The target is a bacterial DUF4926 domain-containing protein.

Target sequence (residues cited without a prefix): MSPQEHDGVRLLRPLPQYDLAVGAQGTVVMVYHKPGLPPAYEVEFADDDGLTQALVTLKDEDVEVTWRADT

Starting antibody Fv (heavy chain H:, light chain L:, each numbered sequentially): VH: EVQLVQSGAEVKKPGASVKVSCKASGYIPDFLIIHWVRQAPGQGLEWIGYILLQLGFTTYRRKFQGRVTMTADTSTSTVYMELSSLRSEDTAVYYCARPLDGRLPLAYWGQGTLVTVSS VL: DVQVTQSPSSLSASVGDRVTITCRSSQSVPRYPRKDRLSWYLHKPGKAPQLLIYEASRRASGVPDRFSGSGSGTDFTLTISSLQPEDFATYYCQQNDVRGSTFGQGTKVEIK

Co-folded model of the target and the binder:
């Protein structure tokens, strides 16, 4: 399932510079798309208090969709 | 240390084009976004657009669409901003800037490039 | 495009004064998650702008605690609790968004 804007995702590899472990929950805030290249995703990760911990551009293999709104 | 180093000052005539470079150094992430901002004399800061260096994805403020082109050279971690059909009101200091890692605000700024458009 | 308007355009103040600058956006500032994407910058002639506040209220590294930000939605405030000589500068708010950005027109803080 390819990530879309507003999807919930989980991290599939660690990002130690942001203290983010595998399984960290994030939200896709934008999809960067260019024909002929793999897409990139702007993902925001929040800490336990709901504050932004990181806003990171990630590859498709770095994330897995965990939640999508019905519509 | 993150640094942004810009090309030197330019003097241009109306109707010409100018191309300003911005070289990023220090940690370069898999995807680097560089913004361009200018300030004309006696004016405030004006956002022009940004480029995602590795994909060449660009977003321009509507005012500049059709006159601005941003490009990137990933092998040198350098971005370029070209502004065409120059007018005297394009005289400004042009800055490149990079967001704070993991944030949106512009934490790292180049030294600025003065572009003077005079007849 | 989003419009961002600062108030006042300029002010005169003395060292030690409390200074308040407001910023209004024509559209609600984006939140990701629940933090408004609004920043404040200090700018002096001949120097690059300096980030002061981001996420409406979060101080950037090395910024003195006399600087504080507040507000949400469309209305935001930068406060300098006790103005110092180095604080005479022009201040800008900026709406940050992944799709584009807009600066306010600036507020010049001058010595009285």
């Amino acid at each position: 399932m390819s990530p879309q804007e507003h999807d919930g995702v989980r991290l599939l590899r660690p990002l130690p510079q942001y203290d983010l472990a595998v399984g960290a929950q994030g939200t896709v805030v934008m999809v960067y798309h260019k024909p002929g290249l793999p897409p990139a995703y702007e993902v925001e990760f929040a800490d336990d208090d709901g504050l932004t911990q990181a806003l990171v551009t990630l590859k498709d293999e770095d994330v897995e969709v965990t939640w999508r709104a019905d519509t | 240390e993150v640094q942004l180093v810009q090309s030197g000052a330019e003097v241009k005539k109306p109707g010409a084009s100018v191309k300003v470079s911005c070289k990023a150094s220090g940690y370069i992430p898999d995807f680097l976004i560089i913004h361009w901002v200018r300030q004309a004399p006696g004016q405030g800061l004006e956002w022009i657009g940004y480029i995602l260096l590795q994909l060449g994805f660009t977003t321009y403020r509507r005012k500049f669409q059709g006159r601005v082109t941003m490009t990137a050279d990933t092998s040198t971690s350098t971005v370029y901003m070209e502004l065409s059909s120059l007018r005297s009101e394009d005289t400004a200091v042009y800055y490149c800037a990079r967001p704070l890692d993991g944030r949106l605000p512009l934490a790292y700024w180049g030294q600025g490039t003065l572009v003077t458009v005079s007849s | 495009d989003v419009q961002v308007t600062q108030s006042p355009s300029s002010l005169s103040a003395s060292v030690g004064d409390r200074v308040t600058i407001t910023c209004r956006s024509s559209q609600s500032v984006p939140r990701y998650p629940r933090k408004d994407r609004l920043s404040w910058y200090l700018h002096k002639p001949g120097k690059a702008p300096q980030l002061l506040i981001y996420e409406a209220s979060r101080r950037a590294s090395g910024v003195p605690d006399r600087f504080s930000g507040s507000g949400s939605g469309t209305d935001f405030t930068l406060t300098i609790s006790s103005l110092q000589p180095e604080d005479f500068a022009t201040y800008y708010c900026q709406q940050n968004d992944v799709r584009g950005s807009t600066f306010g027109q600036g507020t010049k803080v001058e010595i009285k």

Every structure and binding outcome here is a computed prediction rather than a measurement.

Should I expect L:V98L to boost binding? In the starting design, our first running best, this CDR-L3 valine rests against M30.

Result: No, expect little change. Leucine reaches V29 as well as M30, but the wider contact brings no evident advantage.

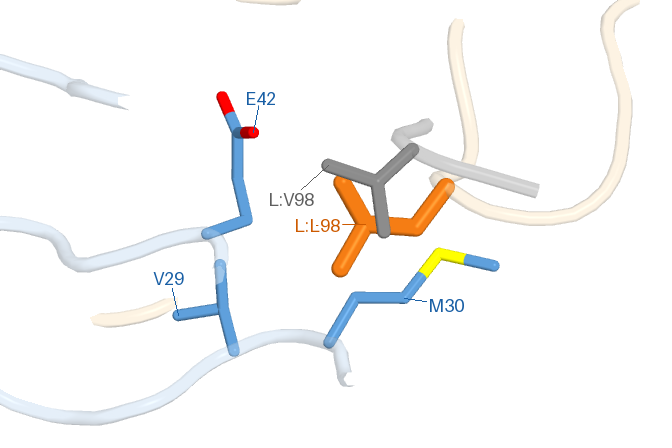
L:V98L beside V29, M30 and E42, with the old side chain gray, the new one orange and target residues blue. Each close-up shows one of several predicted models, with close polar atoms joined by dashes; only those that persist from model to model count as bonds in the text.

After H:F57H, does the binder bind the target more or less avidly? The CDR-H2 phenylalanine lies against M30 and Y32.

Result: Apparently neither; predicted binding looks unchanged. Histidine keeps Y32, trades M30 for L37 and hydrogen-bonds to the P38 backbone. With other contacts shifting too, gains and losses may cancel.

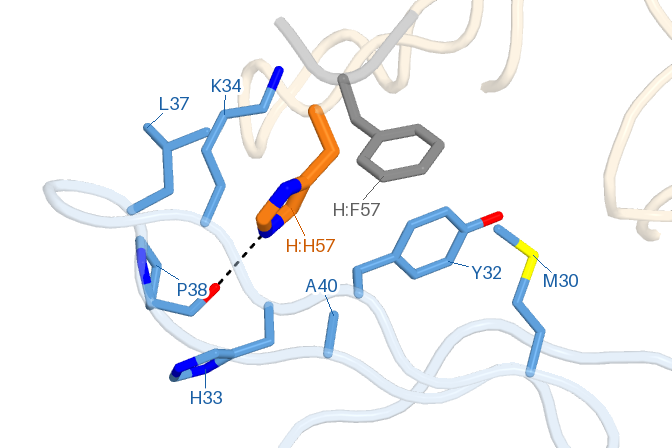
H:F57H with M30, Y32, L37 and P38.

What is the expected affinity change for the L:R34Y variant? This CDR-L1 arginine only grazes D49.

Result: None to speak of. Tyrosine settles against V29 and the heavy chain adds contacts with Y32 and L55, perhaps offset by the loss of the salt bridge between L:R99 and E5.

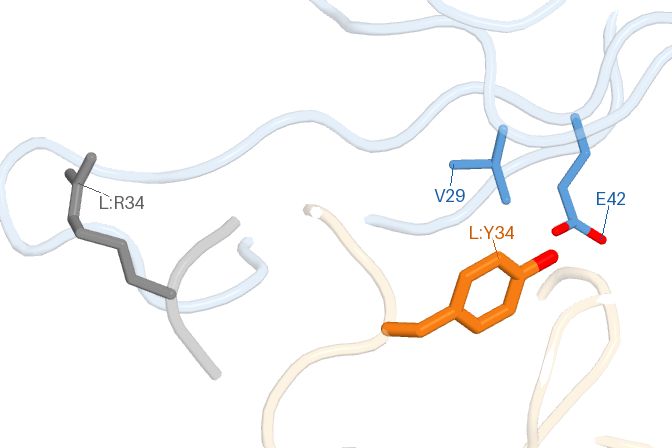
L:R34Y near V29 and E42, with the old binder laid onto the new pose.

Will H:Y50E let the binder engage the target more strongly? The CDR-H2 tyrosine brushes M30 and Y32.

Result: No, less strongly, the prediction says. The complex cannot be modelled reliably, but a charge is plausibly unwelcome beside these largely nonpolar side chains.

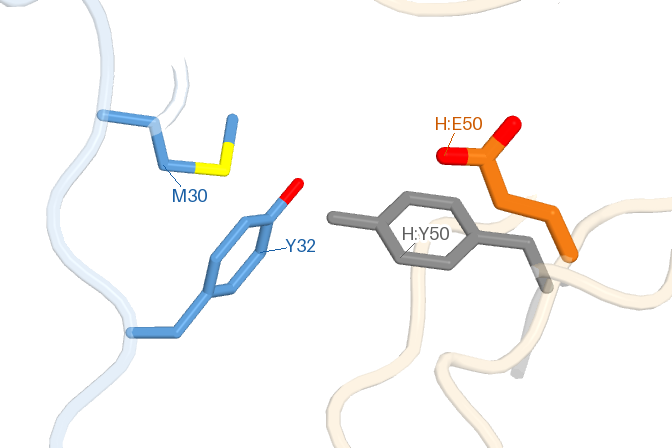
H:Y50E with M30 and Y32.

Should I expect a boost from H:L52N? This CDR-H2 leucine sits against Y32.

Result: No, expect a steep decline. No dependable pose emerges. Asparagine is similar in size to leucine but polar, which suggests that the Y32 ring needs a hydrophobic partner here.

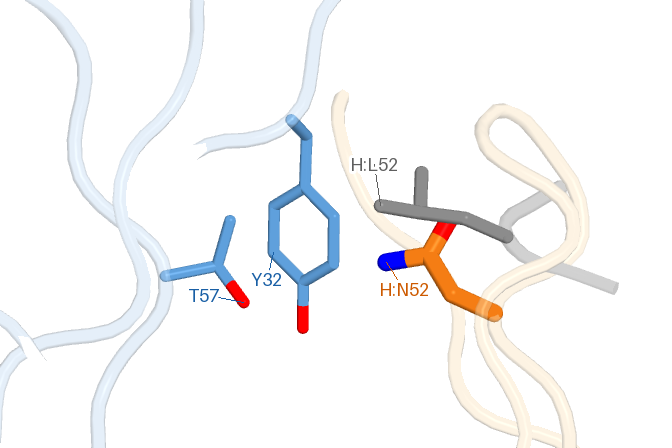
H:L52N with Y32 and T57.

After H:G102V + L:R99V, is the target bound more or less avidly? The CDR-H3 glycine skims Y18 and L55, while the CDR-L3 arginine forms a salt bridge with E5 and leans on M30.

Result: Less avidly, by prediction, and the binder's placement is uncertain. Crowding at the glycine or loss of the charge pair could be responsible, and this variant cannot separate them.

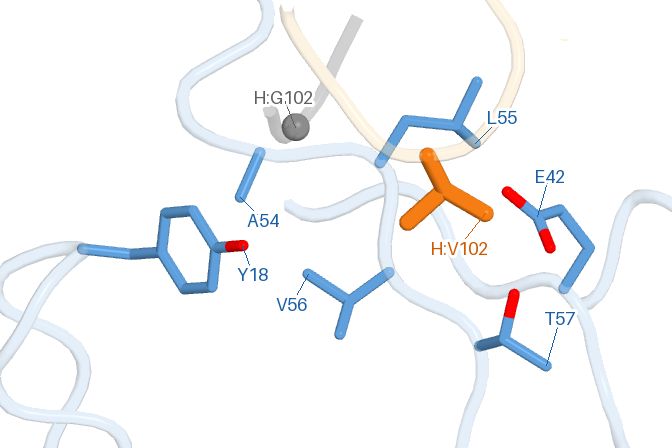
H:G102V near Y18 and L55, with the variant laid onto the earlier pose.

What affinity change is expected for H:D101Y? The CDR-H3 aspartate makes only glancing contact with Y18.

Result: Essentially none. Tyrosine meets L55, and H:R103 gains contacts with M30 and E42, while H:F31 leaves L58. Added contacts need not mean a better design.

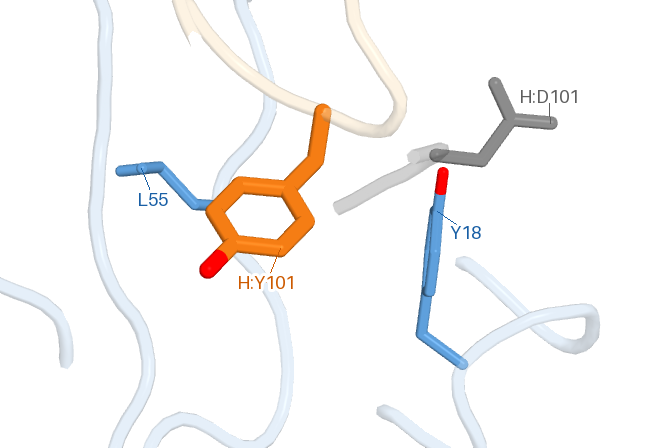
H:D101Y with Y18 and L55.

Will L:R34N strengthen the binder's hold? It replaces the arginine at the fringe of D49.

Result: No, the predicted hold is about as strong. Asparagine finds no lasting partner, so this position seems to contribute little in the starting design.

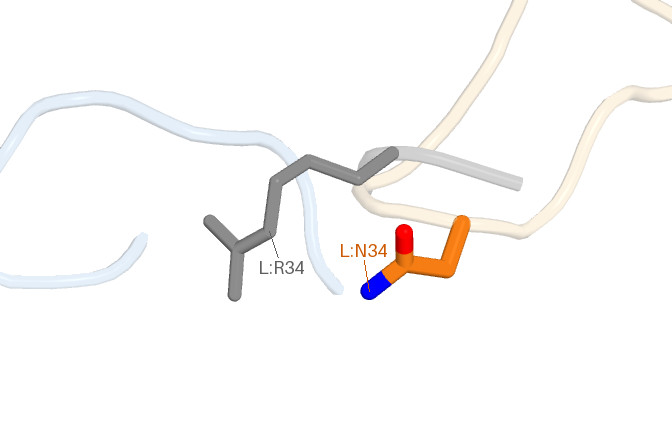
L:R34N, with the old binder laid onto the new pose and no target residue close enough to draw.

Should I expect H:F31H + L:Y32N to improve binding? The CDR-H1 phenylalanine nestles among A40, T57, L58 and K59, and the CDR-L1 tyrosine covers V29.

Result: No, expect a decline. There is no trustworthy pose to inspect. Both mutations give up hydrophobic surface, so either or both may be at fault.

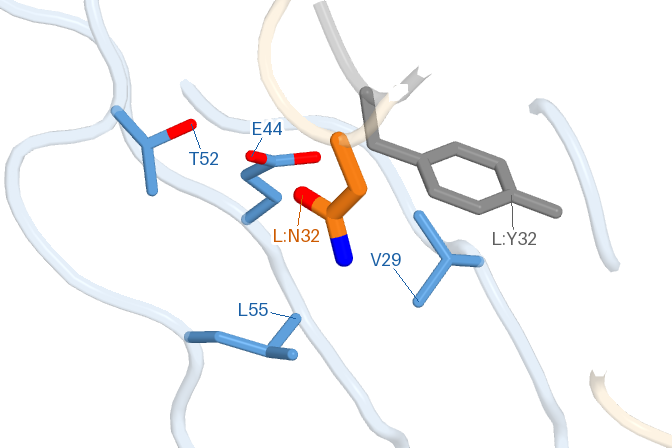
L:Y32N near V29, E44, T52 and L55, with the variant laid onto the earlier pose.

After H:G56E, does the binder bind more or less avidly? This CDR-H2 glycine just reaches K34.

Result: More avidly, it seems from the prediction, and the variant becomes the running best. Glutamate forms a salt bridge with K34, the likely source of the gain, and L:E55 picks up a hydrogen bond to T52.

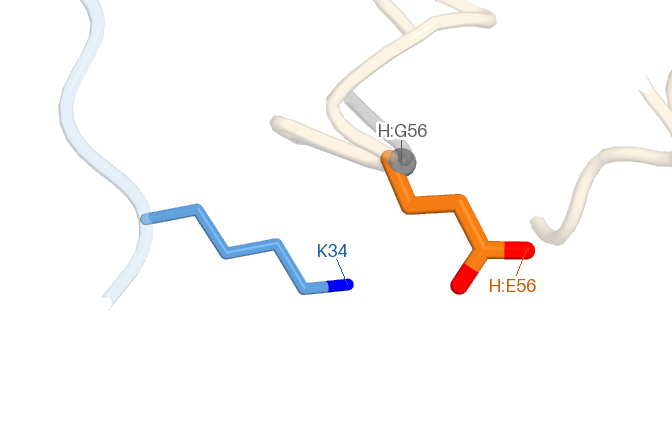
H:G56E with K34.

What is the expected affinity change on adding L:P33L? The CDR-L1 proline presses against E44 and A46.

Result: A large increase, and L:P33L joins H:G56E in the running best. Leucine hardly meets E44, L:R34 now rests on G50, and the hydrogen bond from L:E55 disappears. These contacts do not explain the gain; removing proline may let the loop adopt a more suitable shape.

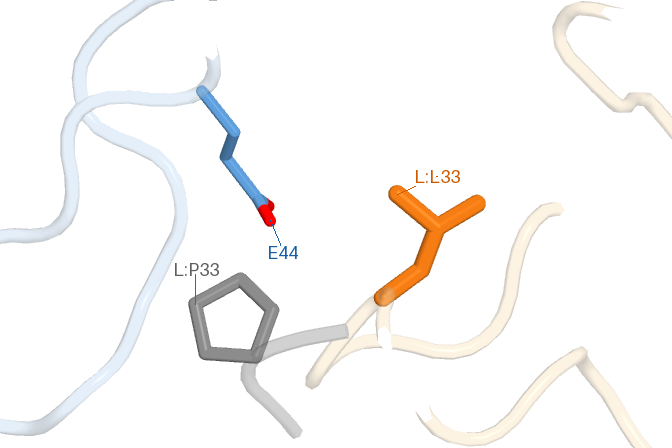
L:P33L near E44, with the old binder laid onto the new pose.

Will H:Y50F + H:L52T let the binder engage more strongly? In the running best, both original side chains lie against Y32.

Result: No, far less strongly by prediction, with no reliable pose. Threonine is the likelier culprit, since a polar replacement for H:L52 also fared badly alone, but loss of the tyrosine hydroxyl may contribute.

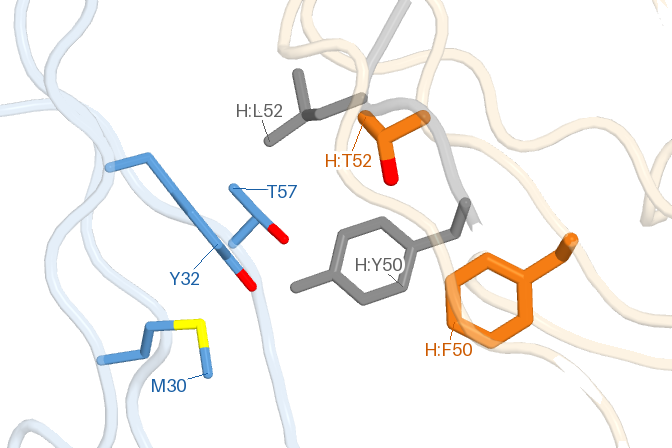
H:Y50F + H:L52T with M30, Y32 and T57.

Should I expect H:R103I to boost binding? This CDR-H3 arginine hydrogen-bonds to the backbones of T52 and Q53.

Result: No, expect about the same. Isoleucine touches E42 and L55, its backbone bonds to E42, and H:D30 gains a salt bridge with K59. These may make up for losing the arginine's bonds and the contacts of H:G102 and H:L104 with L55.

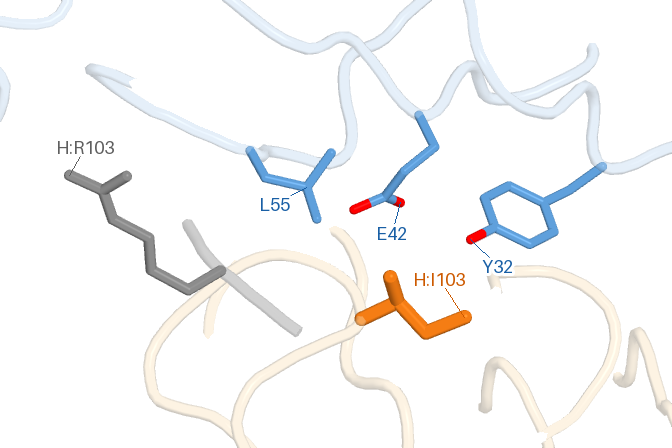
H:R103I near Y32, E42 and L55, with the old binder laid onto the new pose.

After L:R34H, is binding more or less avid? The arginine currently rests on G50.

Result: Much less avid, as modelled. Histidine makes no stable contact, and H:R103 loses its bonds to T52 and Q53. Tyrosine and asparagine were tolerated in the starting design, so the arginine may matter more once L:P33L is beside it.

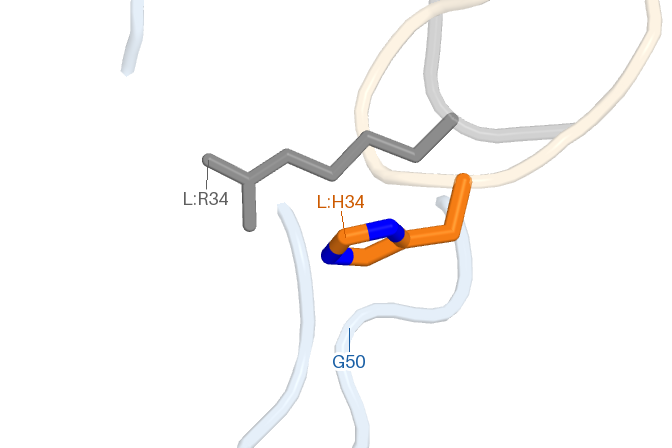
L:R34H with G50.

What is the expected affinity change for H:L104W? The CDR-H3 leucine sits against L55.

Result: A large decrease. Tryptophan fails to keep that contact, and the backbone hydrogen bond between H:G102 and L55 is lost, while H:R103 turns toward Y32 and E42. The bulky ring probably does not fit and displaces the loop.

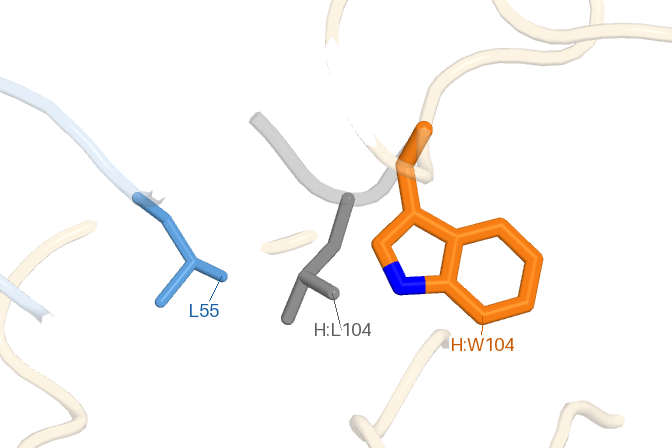
H:L104W with L55.

Will H:P99A make the binder engage more strongly? This CDR-H3 proline has no consistent contact with the target.

Result: No, much weaker engagement is predicted. Alanine also stays clear of the target, yet H:R103 loses T52 and Q53, and H:L104 loses L55. The rigid proline may brace the loop in its binding shape.

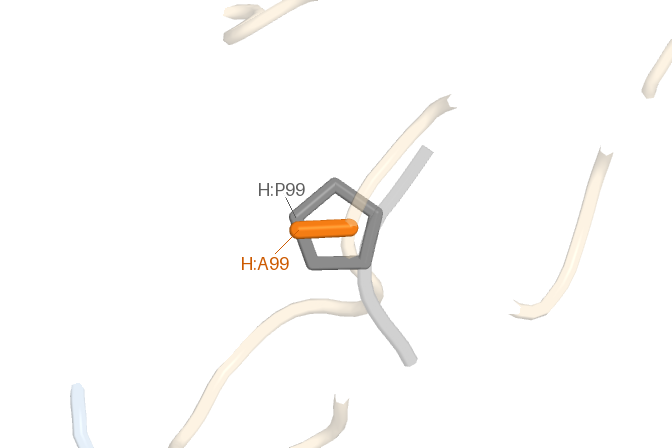
H:P99A, with no target residue close enough to draw.

Should I expect tighter binding from H:I33Y? The CDR-H1 isoleucine lightly touches Y32, E42 and T57.

Result: No, expect a sharp decline. Tyrosine hydrogen-bonds to those same residues, but CDR-H3 loses its bonds to the backbones of T52, Q53 and L55. The larger side chain seems to gain its contacts at that loop's expense.

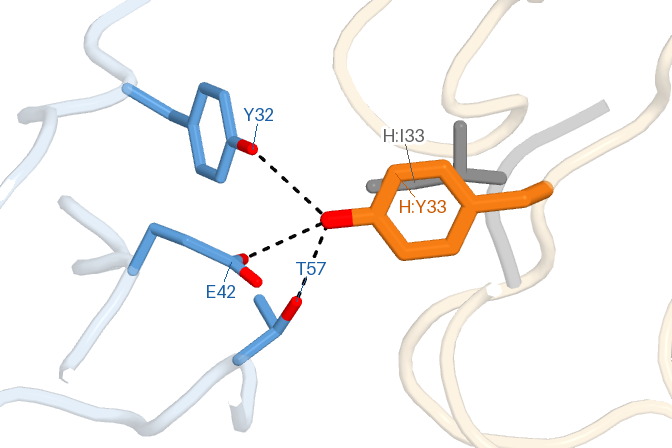
H:I33Y with Y32, E42 and T57.

After H:P105A + H:L106F, does the binder bind more or less avidly? Neither CDR-H3 residue is in sustained contact with the target.

Result: More avidly, the prediction suggests, and both mutations enter the running best. The new residues also lack stable target contacts, though L:R99 gains a hydrogen bond to the V29 backbone. The effect is probably indirect, through loop shape or packing between the antibody chains, and neither mutation can be credited alone.

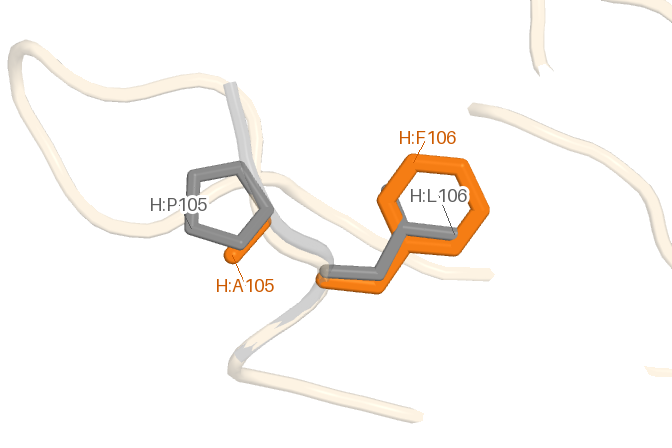
H:P105A + H:L106F, with no target residue near enough to show.

The best design overall carries H:G56E + L:P33L + H:P105A + H:L106F. It is predicted to bind far better than the start, with a confidently modelled interface.

Its sequence: VH: EVQLVQSGAEVKKPGASVKVSCKASGYIPDFLIIHWVRQAPGQGLEWIGYILLQLEFTTYRRKFQGRVTMTADTSTSTVYMELSSLRSEDTAVYYCARPLDGRLAFAYWGQGTLVTVSS VL: DVQVTQSPSSLSASVGDRVTITCRSSQSVPRYLRKDRLSWYLHKPGKAPQLLIYEASRRASGVPDRFSGSGSGTDFTLTISSLQPEDFATYYCQQNDVRGSTFGQGTKVEIK

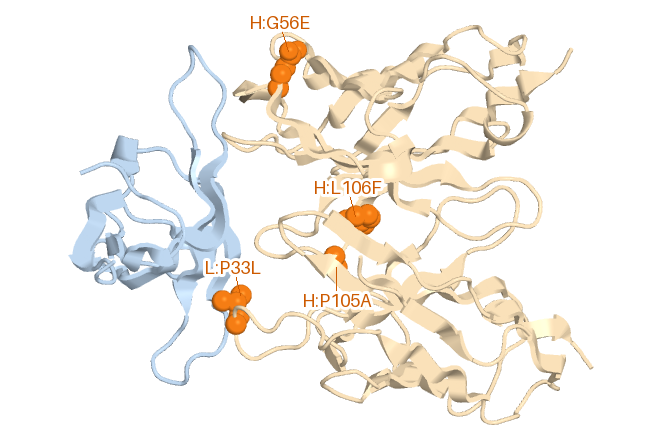
The final complex, with the target pale blue, the binder pale orange and the side chains that differ from the start as orange spheres.

For this target, the predictions favor hydrophobic and aromatic cover over M30, Y32 and L37, supplied by H:Y50, H:L52, H:L55, H:F57 and L:V98. Leucine at H:52 looks especially important, whereas H:57 tolerates histidine. H:F31 provides a ring against A40, T57 and K59. In CDR-H3, H:D101 bonds to Y18 but is replaceable, and L55 is held by the backbone of H:G102 and a leucine-sized side chain at H:104.

Around this core, they favor complementary charges: arginine at L:99 facing E5, and glutamate at H:56 near K34, although that contact is a backbone hydrogen bond in the final model. Loop shape appears to matter too. The preferred combination keeps H:P99, has leucine at L:33 with L:R34 retained beside it, and includes H:P105A + H:L106F together.

They argue against a negative charge at H:50, a polar residue at H:52, and bulky rings at H:33 or H:104, even when new hydrogen bonds come with them.